Designing a nanobody against a mannose-6-phosphate receptor domain

The starting design is a nanobody modelled against an MRH domain of the human cation-independent mannose-6-phosphate receptor. All structures and outcomes here are computed predictions, plausible but untested by experiment.

Target: DNCEVKDPRHGNLYDLKPLGLNDTIVSAGEYTYYFRVCGKLSSDVCPTSDKSKVVSSCQEKREPQGFHKVAGLLTQKLTYENGLLKMNFTGGDTCHKVYQRSTAIFFYCDRGTQRPVFLKETSDCSYLFEWRTQYACPP

Starting binder: QLQLVESGGGLVQAGGSMRLSCAASGTFDIDLMGWHRQAPGKQRELVAKIHLGRIKYDDSVKGRFTISRDNTKNTVYLQMNSLKVEDTAVYYCAALDEDDDETWYWGQGTQVTVSS

Modelled complex:
Amino acid sequence: DNCEVKDPRHGNLYDLKPLGLNDTIVSAGEYTYYFRVCGKLSSDVCPTSDKSKVVSSCQEKREPQGFHKVAGLLTQKLTYENGLLKMNFTGGDTCHKVYQRSTAIFFYCDRGTQRPVFLKETSDCSYLFEWRTQYACPP
Amino acid sequence: QLQLVESGGGLVQAGGSMRLSCAASGTFDIDLMGWHRQAPGKQRELVAKIHLGRIKYDDSVKGRFTISRDNTKNTVYLQMNSLKVEDTAVYYCAALDEDDDETWYWGQGTQVTVSS
Repeated sequence: DNCEVKDPRHGNLYDLKPLGLNDTIVSAGEYTYYFRVCGKLSSDVCPTSDKSKVVSSCQEKREPQGFHKVAGLLTQKLTYENGLLKMNFTGGDTCHKVYQRSTAIFFYCDRGTQRPVFLKETSDCSYLFEWRTQYACPP
Repeated sequence: QLQLVESGGGLVQAGGSMRLSCAASGTFDIDLMGWHRQAPGKQRELVAKIHLGRIKYDDSVKGRFTISRDNTKNTVYLQMNSLKVEDTAVYYCAALDEDDDETWYWGQGTQVTVSS
């Protein structure tokens, strides 16, 4: 589990561990998304048939046709590329018969820390979020 | 193709009990099964569902209804106790395809009528 990444050009070390102290909950349309940066979801919101799976992201759909689907496991990779901090949660439940659900968070520098915002679901079942936070600023 | 076959239902006096059954057949793995109901003039609403051992009940039936599932028979049951007139509805078995979360399968429905 790597919650840190170094900008190879400038040597800056980015550490996102402070964002992972609690589960993050984001509502968008008929869905609620639960995820934990750099850790396992503390709430038991997403059941899985394989108990060896460590769930870090969950998609919940509102009733009456509600469901819970794993949207990513504790497989997080924090990357820094072309000025963009990104974290990707992979290995979620099957979607549209051929894709695995995943979650991606794009982190942007902000002097305060805002709440994350849902951007969209891609056609291959990736759930994209933007998170503006002081922890994405160069130290 | 998934097929859901309901059994049970009928007329029961208020305060009574009834058990509904729904057997699923087909080639799909089914992780989520449940029961919904629709009273005349109302929208279909969730009654109870079970997903990999996790159970959710609508508040109106909590404590009175019990959902269970026999995974060896791929069958879901709804035990309804302390029935009230307002429980009168068509009850539908529902299942969600594990691989296609946008496709819900429904049974034909069974009438439950609770008389005072």

Numbering runs sequentially along each chain, following no antibody scheme. Target residues are marked as such, and all others are the binder's.

In CDR2, His51, Leu52 and Arg54 gather around target Pro47, while Lys49 and Lys56 form salt bridges with target Glu63. Leu32 of CDR1 and Leu96 of CDR3 lie against target Phe67, and Trp104 and Trp106 against target Gln65. An acidic stretch of CDR3 meets target Lys97 and Arg101. Each step modifies the incumbent, the best design so far.

1. Arg54Trp lowers predicted affinity. Arginine donates a hydrogen bond to the backbone of target Asp44, which tryptophan trades for packing along target Asp44, Val45 and Pro47. CDR3 also loses backbone hydrogen bonds to target Lys69 and Lys97, so the new packing may not cover the losses.

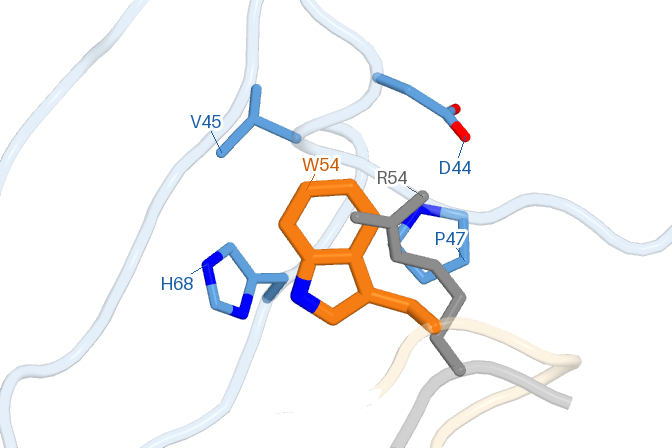
Arg54Trp, with the old side chain gray, the new one orange, and target Asp44, Val45, Pro47 and His68 blue. Each close-up shows one of several predicted models, with close polar atoms joined by dashes; only those that persist from model to model count as bonds in the text.

2. With His51Thr, computed binding goes down sharply. Histidine rests on target Pro47, whereas the threonine variant cannot be placed reliably. A short, branched side chain may fail to fill the space the ring leaves.

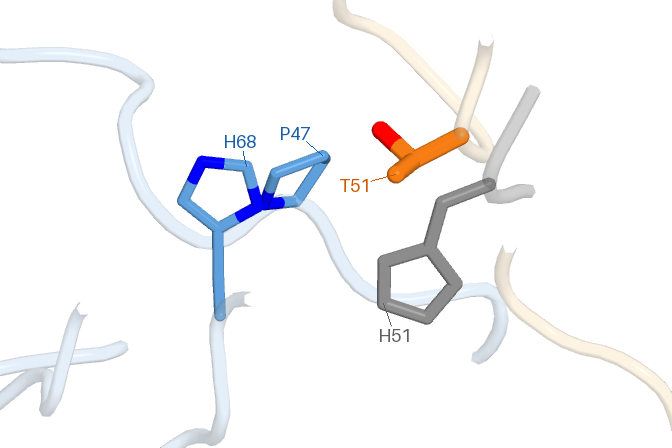
His51Thr beside target Pro47 and His68.

3. Leu52Asn, Asp97Glu and Asp99Ile come together, and predicted affinity falls. Asparagine hydrogen-bonds to the backbone of target Pro47 but gives up leucine's contacts with target Thr48 and Ser49. Target Lys97 loses its salt bridge from position 97 and its backbone hydrogen bond with position 99. Any of these changes could be responsible.

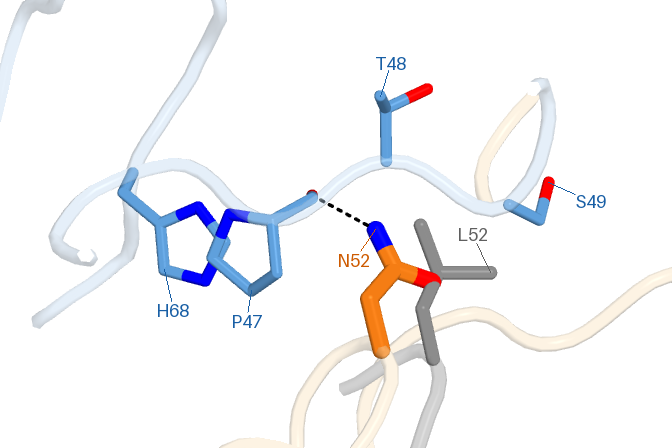
Leu52Asn with target Pro47, Thr48, Ser49 and His68.

4. Leu52Ser probably lowers computed binding. Leucine spans target Pro47 to Ser49, while serine only grazes target Pro47 and His68. As with asparagine, this suggests that the loop prefers a larger nonpolar partner.

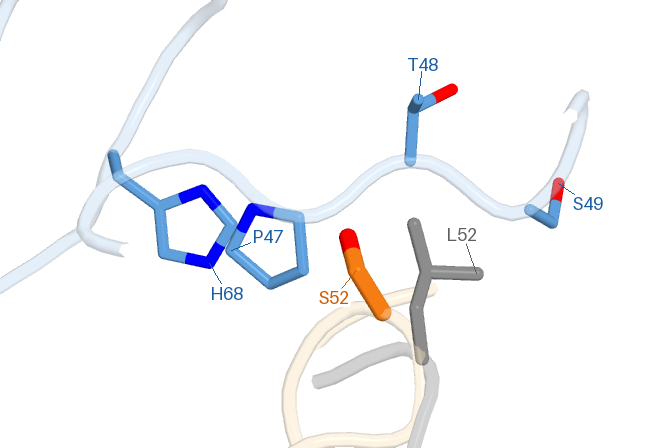
Leu52Ser near target Pro47, Thr48, Ser49 and His68.

5. After Trp104Ser, predicted affinity falls steeply. The indole that lies against target Gln65 is gone, and the binder's placement becomes uncertain. The broad ring may help seat CDR3.

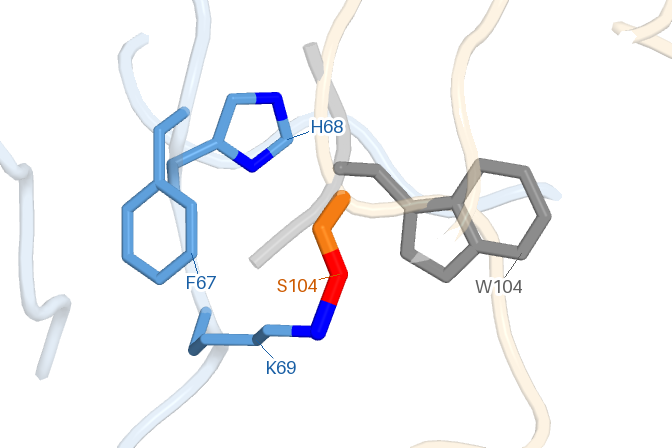
Trp104Ser near target Phe67, His68 and Lys69, with the old binder overlaid on the new pose.

6. His51Val sends computed binding far down. No dependable pose shows what replaces histidine's contact with target Pro47. Valine is nonpolar but shaped like threonine, so their shared result points to reach or branching more than polarity.

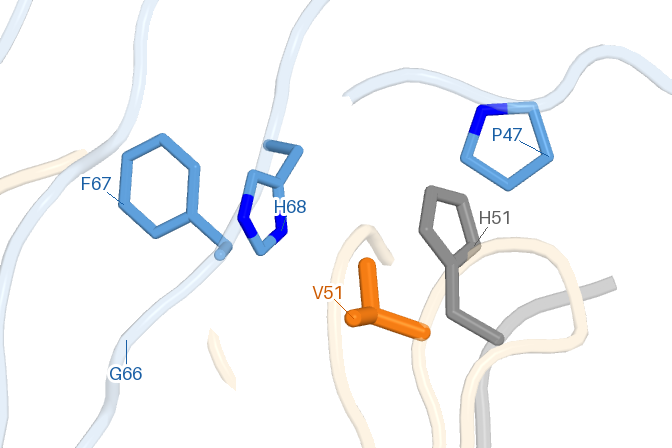
His51Val with target Pro47, Gly66, Phe67 and His68.

7. Leu32Asn, Asp101Pro and Trp104Asp together cause a large fall in predicted affinity. They replace side chains that contact target Phe67, Arg101 and Gln65. The resulting pose is unreliable, and the individual effects cannot be separated. The starting design remains the incumbent.

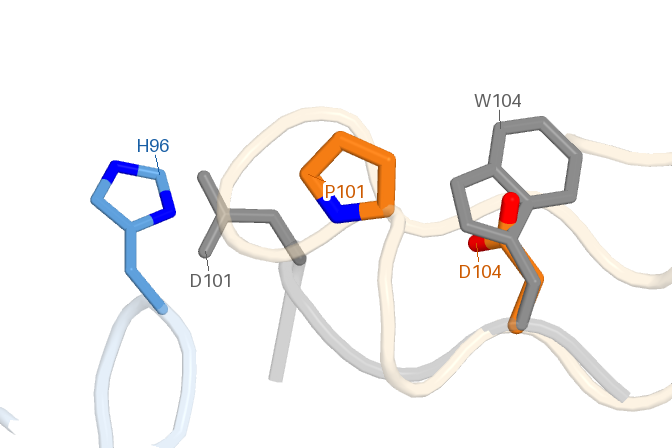
Asp101Pro and Trp104Asp with target His96, the old binder overlaid on the new pose.

8. With His51Glu, Arg54Trp and Glu102Arg, predicted affinity rises greatly. Glu51 keeps the contact with target Pro47, adds target Phe67, and hydrogen-bonds to both backbone and side chain of target His68. Trp54 lies along target Asp44 to Pro47. Where Glu102 simply touched target His96, Arg102 hydrogen-bonds to it and forms a salt bridge with target Glu121.

Arg54Trp alone was unfavorable, so the gain seems to need at least one of its companions. All three changes enter the new incumbent.

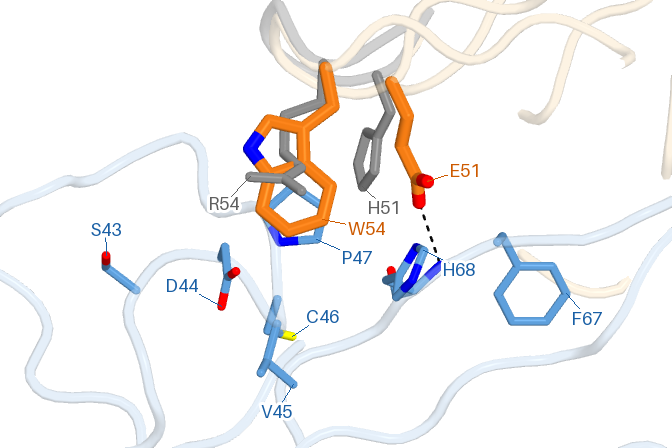
Arg54Trp and His51Glu with target Ser43 to Pro47, Phe67 and His68.

9. Trp104Ser, made on this incumbent, brings computed binding down sharply. Serine still touches target Gln65, but Leu46 and Lys49 lose their contacts with target Glu63, and Leu52 leaves target Pro47. Tryptophan's bulk appears to hold the wider interface in position.

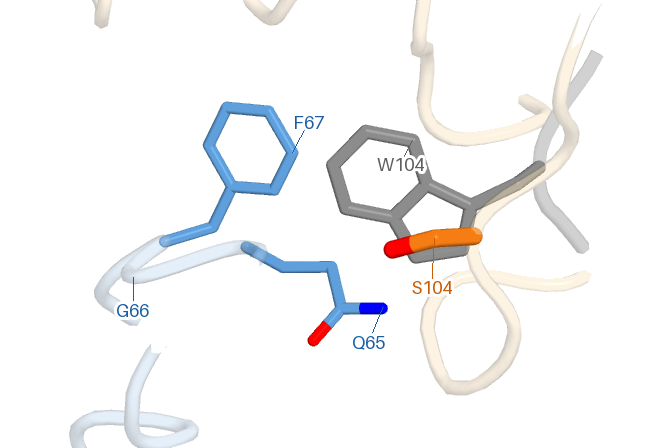
Trp104Ser beside target Gln65, Gly66 and Phe67.

10. With Trp104Leu, predicted affinity probably falls. Leucine also reaches target Gln65, but Trp106 loses that contact and Leu46 parts from target Glu63. A medium nonpolar side chain seems only a partial substitute for the indole.

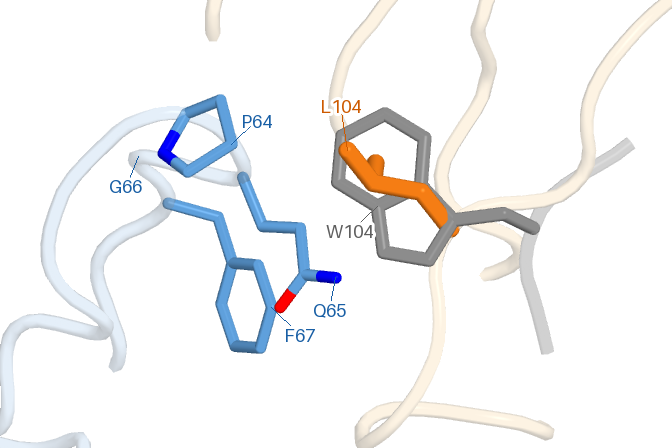
Trp104Leu beside target Pro64 to Phe67.

11. Gly53Asp raises computed binding. Glycine makes no lasting contact, whereas aspartate forms a salt bridge with target Lys51, and neighboring Trp54 now also touches target His68. Adding a charge pair without sacrificing a side chain plausibly explains the gain. The change is carried forward.

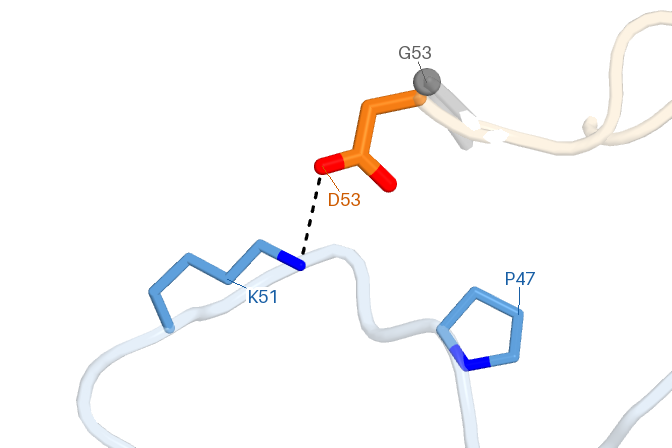
Gly53Asp with target Pro47 and Lys51.

12. Lys49His, Leu96Met and Glu98Tyr leave predicted affinity about level. Histidine loses lysine's salt bridge to target Glu63 and its hydrogen bond to the backbone of target Gly66. Methionine keeps the packing on target Phe67, and tyrosine adds hydrogen bonds with target His68 and Lys69. Gains and losses may cancel, and the incumbent stays.

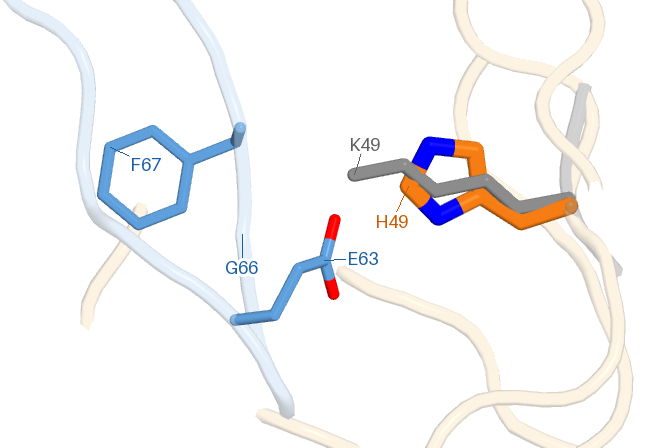
Lys49His near target Glu63, Gly66 and Phe67.

13. Computed binding hardly moves with Asp101Pro. The salt bridge to target Arg101 gives way to packing against that residue and target Phe67, apparently an even trade. Aspartate is retained.

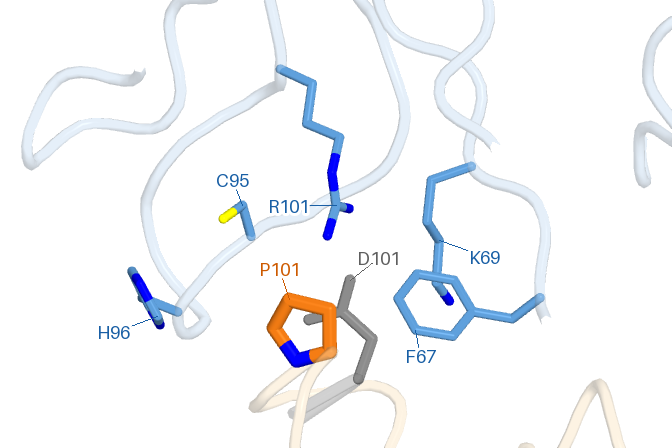
Asp101Pro among target Phe67, Lys69, His96 and Arg101.

14. Phe28Ile raises predicted affinity slightly. Neither side chain at this CDR1 position steadily touches the target, so direct contacts do not explain the result. Elsewhere, the Glu98 backbone gains a hydrogen bond to target Lys69, while Arg102 loses both a like-charge approach to target Arg101 and its salt bridge with target Glu121. Ile28 joins the incumbent.

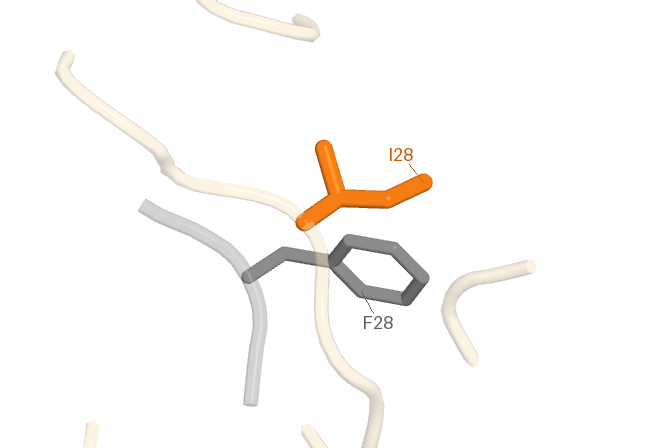
Phe28Ile, with no target residue near enough to draw.

15. Under Trp54Ile, Asp100Glu and Arg102Ala, computed binding goes far down. Of tryptophan's broad footprint, isoleucine keeps only target Pro47. Position 100 lets go of target Lys97, and position 102 shifts from target His96 to target Phe67. Lost packing at 54 is a plausible cause, but this step does not isolate it.

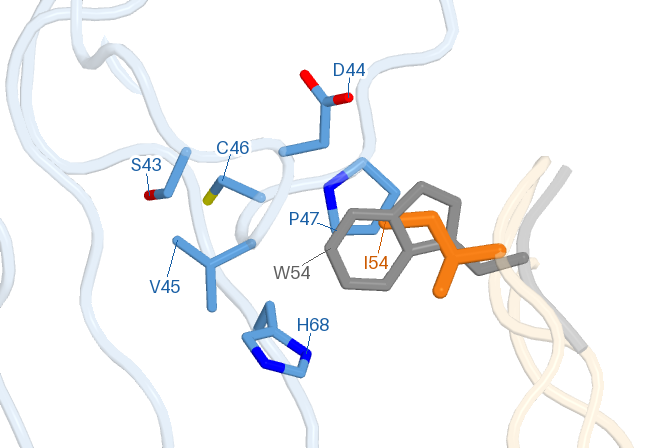
Trp54Ile with target Ser43 to Pro47 and His68.

16. Leu32Ser lowers predicted affinity greatly. Leucine sits against target Phe67, while serine finds no stable partner. Framework residues His36 and Leu46 also lose target Pro64 and Glu63, respectively, suggesting that this hydrophobic contact steadies its surroundings.

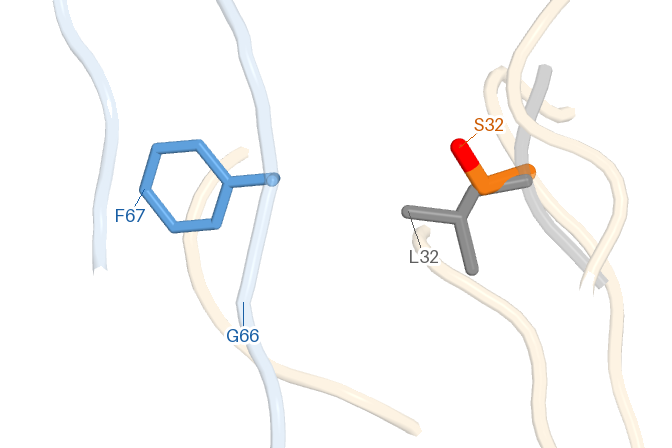
Leu32Ser beside target Gly66 and Phe67.

The best design is the incumbent from step 14, carrying Phe28Ile, His51Glu, Gly53Asp, Arg54Trp and Glu102Arg. Its interface is modelled with confidence, and its predicted affinity is far above that of the start.

Final binder: QLQLVESGGGLVQAGGSMRLSCAASGTIDIDLMGWHRQAPGKQRELVAKIELDWIKYDDSVKGRFTISRDNTKNTVYLQMNSLKVEDTAVYYCAALDEDDDRTWYWGQGTQVTVSS

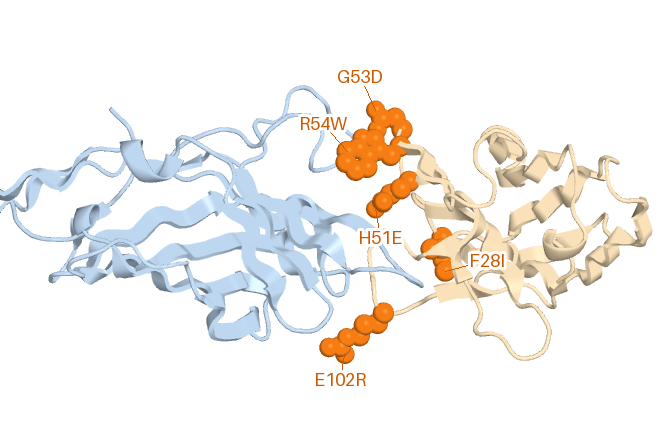
The final complex, with the target pale blue, the binder pale orange, and side chains that differ from the start as orange spheres.

What does this target want from a binder? The predictions favor substantial nonpolar side chains at the anchors: Leu32 against target Phe67, Trp104 against target Gln65, and probably Leu52 along target Pro47 to Ser49. They also favor an acid at 53, facing target Lys51. Glu51 bonded to target His68, Trp54 spread along target Asp44 to Pro47, and Arg102 beside target His96 are favored as a set. Isoleucine at 28 offers a small, apparently indirect benefit, and position 101 accepts either aspartate or proline. The predictions argue against short, branched residues at 51, against shrinking the anchors, and against introducing Trp54 by itself.